# A nanobody on a two-helix patch of a GAF domain

## The site and the starting interface

The target is a GAF domain-containing protein from Chloroflexota, and the binder is a nanobody, a single antibody domain that reaches its partner mainly through three loops, CDR1 to CDR3. The site poses a mixed chemical problem. Two helical stretches of the target, one running from about Q5 to V18 and the other from T127 to A135, offer a modest greasy surface (I14, V18, A135) interrupted by threonines and a glycine. Around it sit acidic residues: D3, E9, D65 and E128. A binder must therefore bury oily side chains without stranding polar groups, and must place its own charges carefully.

Everything below, structures and outcomes alike, was computed by a structure prediction model; none of it has been tested at the bench.

Target sequence: MTDRQSANEYFRSILLTVMGQPFDAAGYILEEQPVQWAGGMFRFVKPLDDDLYGFIEFQHLAYSDSEWASGMPSRFRVSVIRSDNVNASLVSTHPRYTRRTLSALVVEDFGVAILPSSDHWWTFKSTEELGNALAEAAHLLIGYAMPWLAGDLKPGEHRAD

Starting nanobody sequence: QVQLQESGGGLVQAGSSLRLACAATGSTEDIMIMGWYRQAPGKQRGMVAIINSGGATVYADSVKGRFTISRDNAKNTVYLQMNSLKPEDTATYYCHAFLGSFRGGRLRFSDYWGQGTQVTVSS

Structure prediction before any mutation:
Amino acid sequence: MTDRQSANEYFRSILLTVMGQPFDAAGYILEEQPVQWAGGMFRFVKPLDDDLYGFIEFQHLAYSDSEWASGMPSRFRVSVIRSDNVNASLVSTHPRYTRRTLSALVVEDFGVAILPSSDHWWTFKSTEELGNALAEAAHLLIGYAMPWLAGDLKPGEHRAD
Amino acid sequence: QVQLQESGGGLVQAGSSLRLACAATGSTEDIMIMGWYRQAPGKQRGMVAIINSGGATVYADSVKGRFTISRDNAKNTVYLQMNSLKPEDTATYYCHAFLGSFRGGRLRFSDYWGQGTQVTVSS
């Protein structure tokens, strides 16, 4: 139990080290949510046009070696949300509300085969693996998710490569 | 590329203090996090404490309140002050550096490790 808390604190430290400045430059700031952080959930928020908010949510699962879970690596998944509600956990009836995992957005909606599946979790067993996994996620967030949340990019639009 | 050199280990009695130091040389401007990990025989290497360039720290629960990590940015050196040492703290302590650099227009991250310094705490 305490090892899980330290693992989530470690994840947050590396997350902020790798993503904090690039996300801040894009207007995304980590929400101050210590209870959610203790459970492995880390959410960045940006005000968008029309009283909407964009959210980028990292879910971290820290696995220790246990007798039945031995060999399971730590992992994270990324979700992206647009909502009129400051509480991103709530489903909204707003016509522009949306919630997608980053992998589903990229693989299914944009049709880009850059990740292995639409249900992708990034795994890691070291700080450098975590950093490089976060850099890959950041590339996809900046290239697809952030403009999609802002309404500047939609699936099926031609992009100059 | 960095080189990490640990110092300050030794044999002490339970309840004693030690101070470890780790000096970094080379491409030290790329260092984003430094820290200490430890490995006892038959166990995996585990995080003890890390510190980023802004001074924010994370500690393993087993050392909170007893160990303090600090950083001298001018010297590219991190310290681990270890107070109230217990026999369970016996391990090889490794300095760690987490570097970020641009290669081909992308950030790439790498881990660097020191050779380790032995800390032995007798009852």

Residues are numbered sequentially along each chain, not by an antibody numbering scheme.

In the starting model, binder residues M32 and I33 in CDR1 lay against the target's T17. In CDR2, I50 covered Y10 and V58 covered E9. From the framework, K64 formed a salt bridge with E9, and D61 hydrogen-bonded to S6 while sitting near D3, a residue of like charge. CDR3 took the second helix: H96 met T127, F98 spread over V18, T127, E128 and G131, and F109 covered V18, G131 and N132.

## CDR3 against the second helix

The first mutant was Y59S/F98Q/D111H. In the parent sequence, Y59 made only light contact with S6 and E9, while F98 was a broad greasy contact. D111 touched T127 and E128, and hydrogen-bonded to E128 through its backbone and also from its side chain to the E128 backbone, despite the like charges. The mutant was much less likely to bind, by the model, which no longer settled on a docked arrangement. The parent sequence stayed. One plausible reason is that glutamine put a polar group where an aromatic ring had been buried, but the three edits cannot be separated.

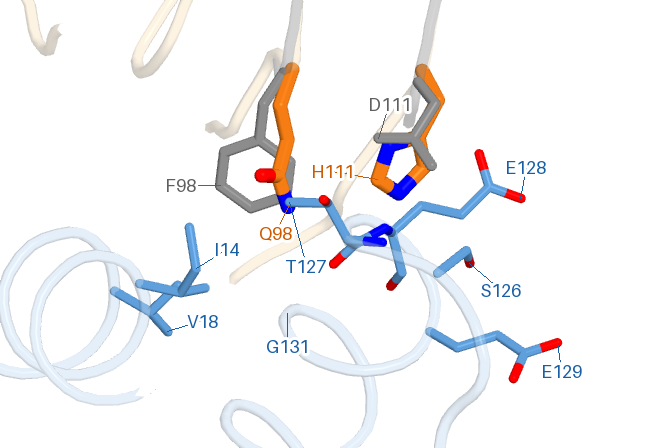
Close-up of F98Q and D111H laid onto the parent's pose, with old side chains gray, new ones orange and target residues, including V18, T127, E128 and G131, in blue. Dashes in these pictures mark polar contacts in a single prediction; a bond that most other predictions lack is treated as absent in the text.

The next mutant, N52L/R106K/F109W, was built on the same parent. N52 brushed T17, and R106 had no lasting contact with the target. F109 packed against V18, G131 and N132, and its backbone hydrogen-bonded to N132. The modelled interface deteriorated severely, with no dependable placement of the binder, so the parent was kept. Tryptophan is larger than phenylalanine and may have been too bulky here, though N52L could equally have contributed.

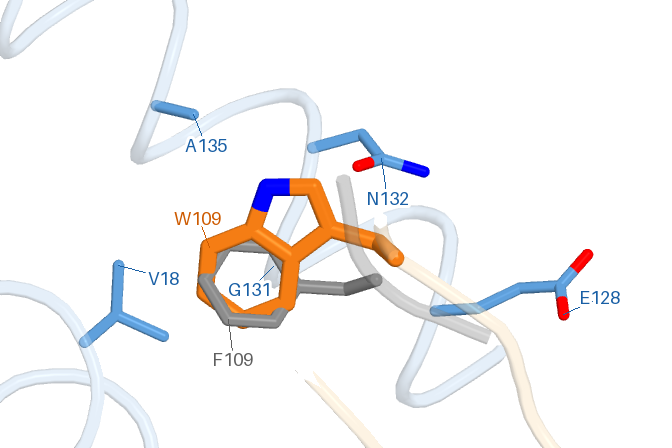
Close-up of F109W laid onto the parent's pose, with target residues V18, G131, N132 and A135 among those drawn.

F98I/L107F/F109L changed three greasy CDR3 residues into other greasy residues. F98 and F109 had the contacts already described, and L107 lightly touched N132. This mutant, too, was far less likely to bind, by the model, and its contacts could not be read with confidence. The parent sequence remained in place. Two aromatic rings were lost at once, so the likely inference is that oiliness alone did not make up for their shape; which edit mattered most is unknown.

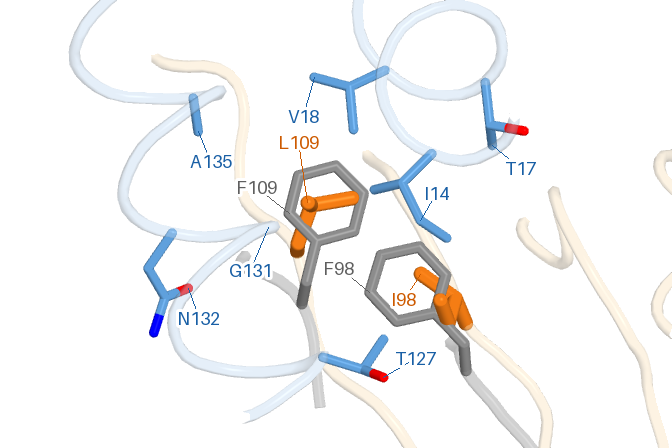
Close-up of F98I and F109L, with target residues V18, T127, G131 and N132 among those drawn.

## CDR2 over the first helix

I50Y was a single edit. I50, in CDR2, packed against the target's Y10. The mutant was much less likely to bind, by the model, and no reliable contacts replaced the old one. The parent was retained. Because nothing else changed, the loss belongs to this edit. Tyrosine is bulkier than isoleucine and carries a hydroxyl, so it may not have suited the space beside Y10.

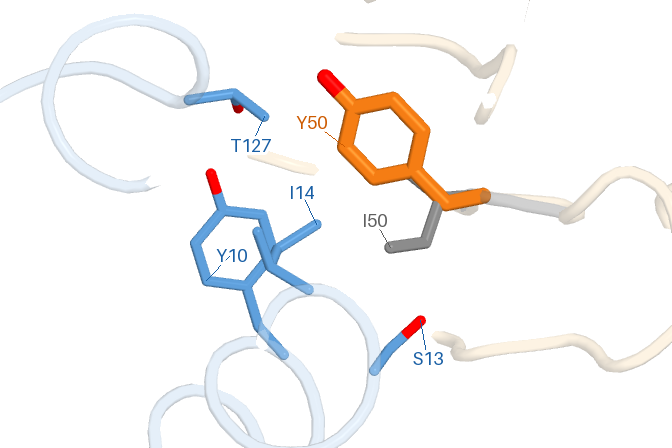
Close-up of I50Y laid onto the parent's pose, with target residues Y10, S13, I14 and T127 drawn.

Y59R was also made alone. Y59 only grazed S6 and E9, and an arginine near E9 might look attractive on charge grounds. Yet the modelled interface deteriorated drastically, leaving no trustworthy pose, and the parent sequence was unchanged. So large a loss is not explained by the light contacts Y59 had made. It does show that an opposite charge nearby is not sufficient reason to expect a gain.

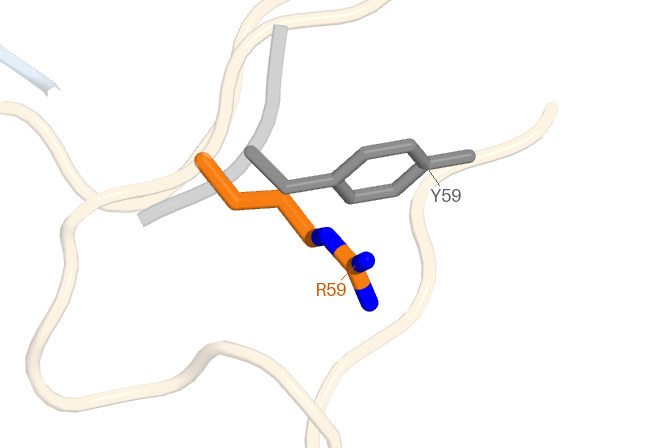
Close-up of Y59R, where no target residue is close enough to be drawn.

## Positions 98 and 109 in CDR3

F98L returned to the broad CDR3 contact with V18, T127, E128 and G131, this time as a lone edit. The mutant was more likely to bind, by the model, and became the new parent sequence. L98 kept T127 and E128 but gave up V18 and G131. Elsewhere, N52 now packed against T17 and hydrogen-bonded to it. A smaller greasy side chain may have let the loops settle differently, so that a narrower contact at one position accompanied a better one at another.

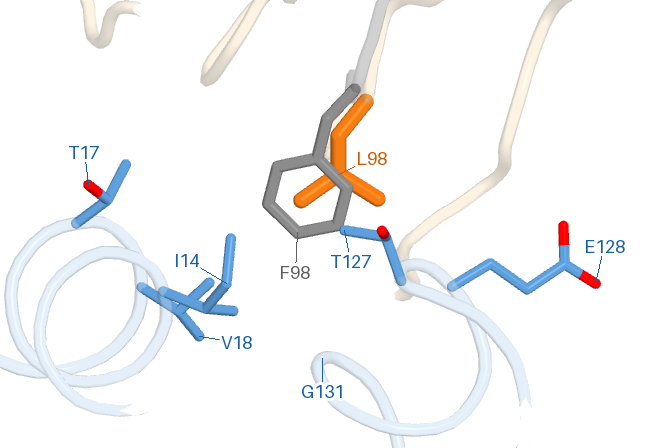
Close-up of F98L, with target residues V18, T127, E128 and G131 among those drawn.

F109Y, made on the F98L parent, added a hydroxyl to the ring that covered V18, G131 and N132. The mutant was less likely to bind, by the model, and F98L remained the parent. Y109 held all the same contacts, including the backbone hydrogen bond to N132, while N52 lost its packing on T17. The cost may reflect a polar hydroxyl in a largely greasy contact, although the contacts at position 109 itself do not show it.

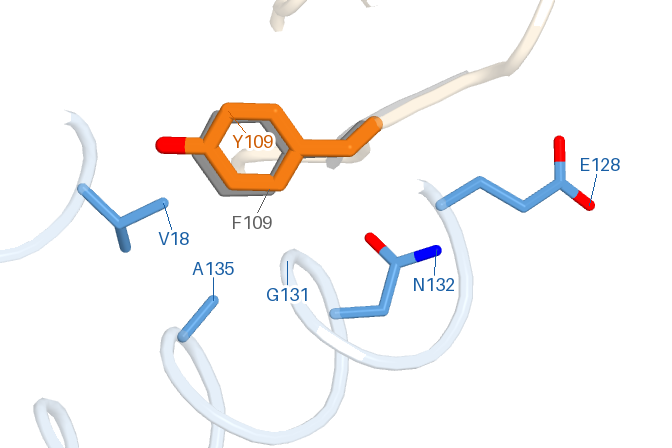
Close-up of F109Y, with target residues V18, E128, G131, N132 and A135 drawn.

## Charges beside T17 and E128

M32K/N52D/S110R changed charge in all three CDRs. M32 packed against T17, N52 both packed against T17 and hydrogen-bonded to it, and S110 lightly touched E128. The mutant was more likely to bind, by the model, and all three edits were carried forward. K32 still lay against T17, but D52 only grazed it, without the hydrogen bond. R110 now packed against E128, while L98 kept T127 and let E128 go. Arginine beside a glutamate is a favorable pairing of charges and may have helped, but this mutant alone cannot say which edit deserved the credit.

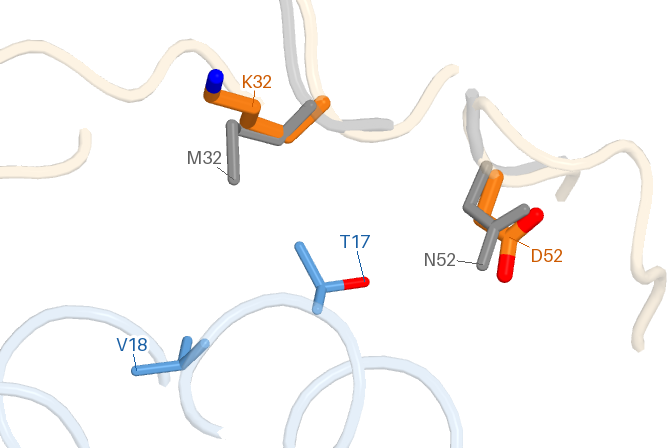
Close-up of M32K and N52D, with target residues T17 and V18 drawn.

## The rim of the interface, and position 109 again

D30G removed a charged side chain from CDR1 that had no steady contact with the target. The model rated the mutant about as likely to bind as its parent, which was kept. G30 made no steady contact either, so there was little for the edit to disturb.

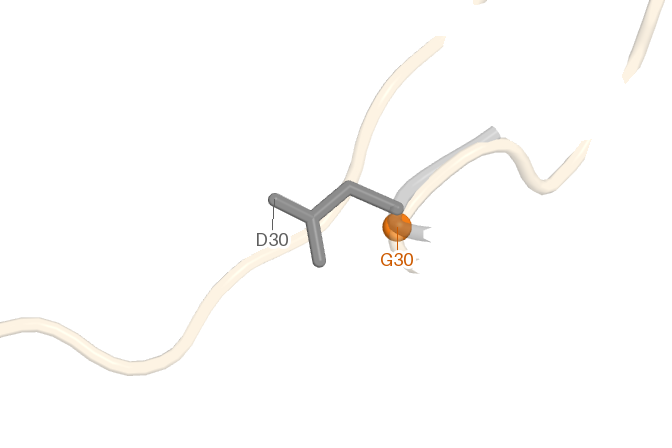
Close-up of D30G, where no target residue is close enough to be drawn.

E29S/S101F/F109Y combined two positions without steady target contacts, E29 in CDR1 and S101 in CDR3, with the ring on V18, G131 and N132. The modelled interface was essentially unchanged, and the parent stayed. S29 and F101 found no steady partners, and Y109 reproduced the contacts of F109. Tyrosine is phenylalanine plus one hydroxyl, so near-equivalence is reasonable in this background, though small opposing effects could have canceled.

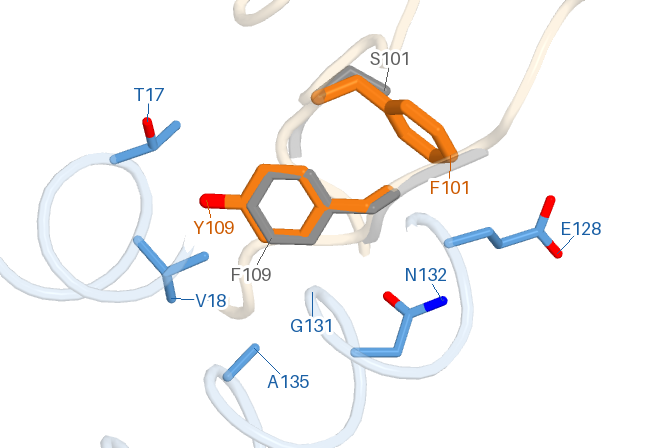
Close-up of S101F and F109Y, with target residues V18, G131, N132 and A135 among those drawn.

Y59H/R108Y/F109T reached across two loops. By now the backbone of Y59 hydrogen-bonded to S6; R108 barely reached N132, and F109 held its usual place. The mutant was far less likely to bind, by the model, which gave no clear docked pose, and the parent sequence was not replaced. Threonine is small and partly polar, so it probably could not fill the space of a phenylalanine ring, but the other two edits may share the blame.

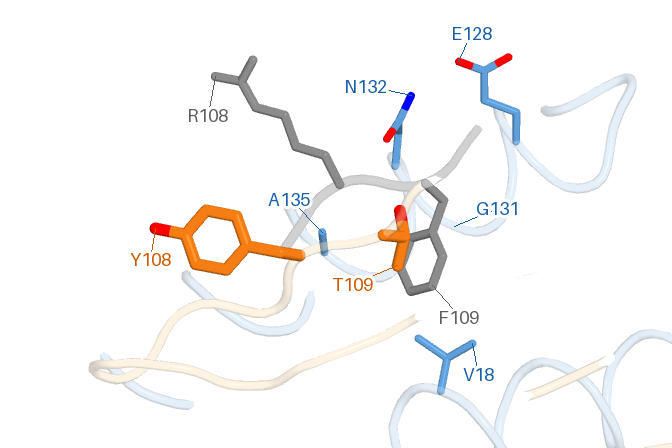
Close-up of R108Y and F109T, with target residues V18, E128, G131, N132 and A135 drawn.

E29S/R103I/F109Y tried tyrosine once more, now with R103, a CDR3 residue lacking any steady target contact. The mutant was neither clearly more nor clearly less likely to bind, by the model, and the parent was kept. S29 and I103 touched nothing steadily, and Y109 again matched F109 contact for contact. As before, the ring appears to matter more than the added hydroxyl in this background.

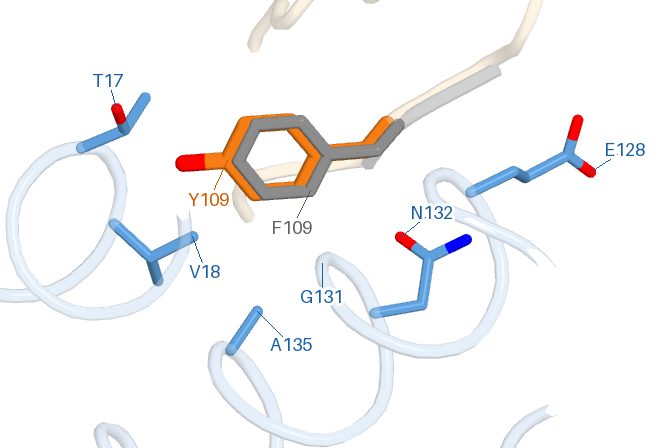
Close-up of F109Y, with target residues V18, G131, N132 and A135 among those drawn.

## CDR2 beside T17 and E9

D52N reversed one of the edits carried forward earlier, and did so alone. D52 lightly touched T17. The mutant was less likely to bind, by the model, so D52 stayed in the parent sequence. N52 made the same light contact, and the hydrogen bond to T17 seen in an earlier parent did not return. The contacts do not explain the preference for aspartate.

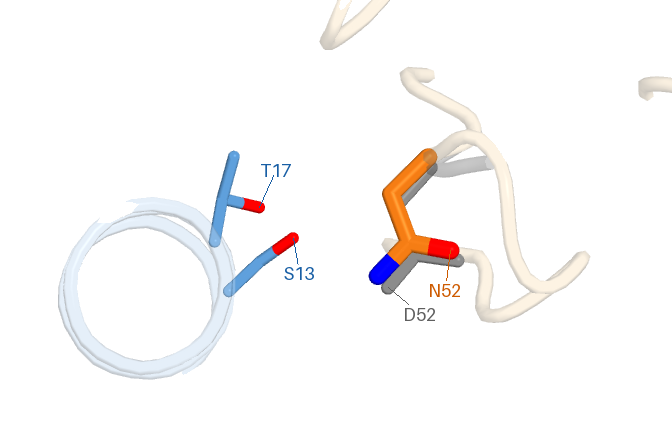
Close-up of D52N, with target residues S13 and T17 drawn.

V58L/Y59L/L107T altered two neighbors in CDR2 and one residue in CDR3. V58 packed against E9, the backbone of Y59 hydrogen-bonded to S6, and L107 lightly touched N132 and A135. The modelled interface deteriorated, and the parent held its place. L58 reached Y10 as well as E9, and T107 kept its light contacts, but L59 had no steady contact. Further off, binder residue Y37 exchanged a hydrogen bond to T127 for one to Y10, I33 lost I14, and Q44 gained S66. Losing the bond to S6 may have outweighed the extra greasy contact, though the edits were not separated.

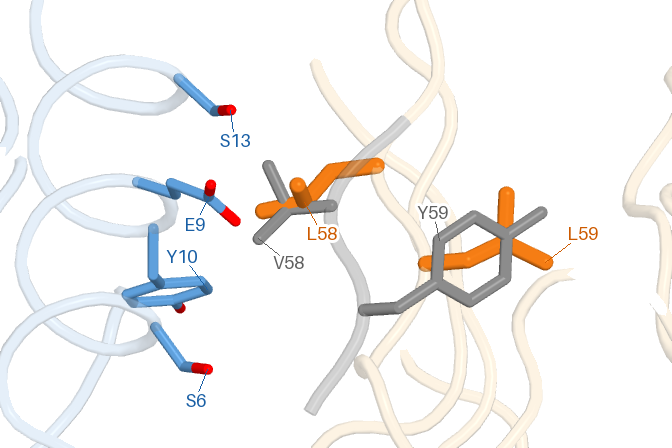
Close-up of V58L and Y59L, with target residues S6, E9, Y10 and S13 drawn.

## Position 98 opposite T127

L98D changed only the leucine that packed against T127. The mutant was much less likely to bind, by the model, with no pose firm enough to interpret, and the parent sequence stood. Aspartate replaced a greasy side chain with a negative charge close to the target's E128, so lost packing and repulsion are both plausible causes.

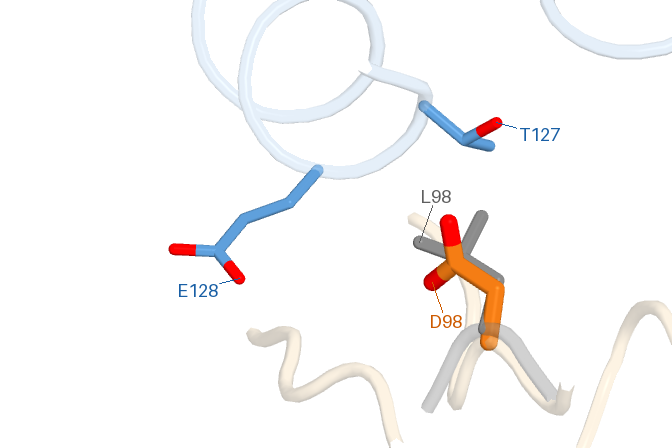
Close-up of L98D laid onto the parent's pose, with target residues T127 and E128 drawn.

The overall best design was therefore the start plus F98L/M32K/N52D/S110R, which the model rated far more likely to bind than the starting nanobody.

Final nanobody sequence: QVQLQESGGGLVQAGSSLRLACAATGSTEDIKIMGWYRQAPGKQRGMVAIIDSGGATVYADSVKGRFTISRDNAKNTVYLQMNSLKPEDTATYYCHALLGSFRGGRLRFRDYWGQGTQVTVSS

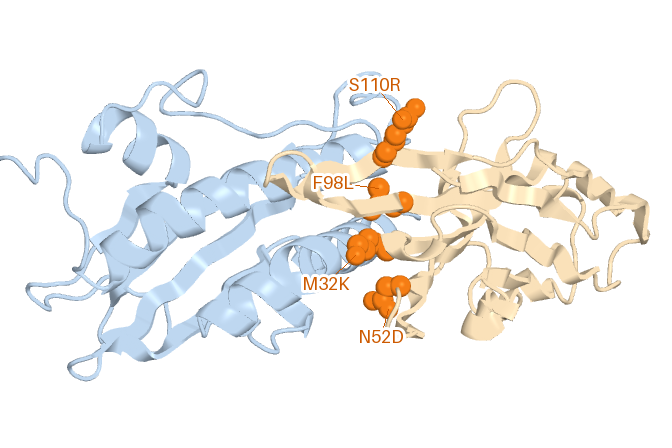
The whole final complex, with the target pale blue, the binder pale orange and the side chains that differ from the start shown as orange spheres.

## What this target wants from a binder

The predictions favored a compact greasy side chain at position 98, against T127. Leucine improved on phenylalanine and aspartate was very poor, both as lone edits; glutamine and isoleucine also fared badly, but only in company. At 109, over V18, G131 and N132, they favored an aromatic ring of phenylalanine's size. Tyrosine ranged from worse to about equal, while tryptophan, leucine and threonine appeared only in failing combinations.

In CDR2, isoleucine at 50 was favored over tyrosine beside Y10, and Y59 was best left alone: arginine by itself was very damaging, and serine, histidine and leucine all came in combinations that lost ground. Aspartate at 52 was preferred to asparagine in the later background, for reasons the contacts do not reveal. K32 beside T17 and R110 beside E128 arrived with it in a successful mutant, so their separate value remains open.

The predictions advise against placing polar or negative groups at 98, and against trusting charge pairing alone, as Y59R showed. D61, K64 and H96 were never varied; their contacts with S6, E9 and T127 are sensible to keep, but untested. Positions 29, 30, 101 and 103, which had no steady target contact, looked tolerant and offer room for changes made for other reasons.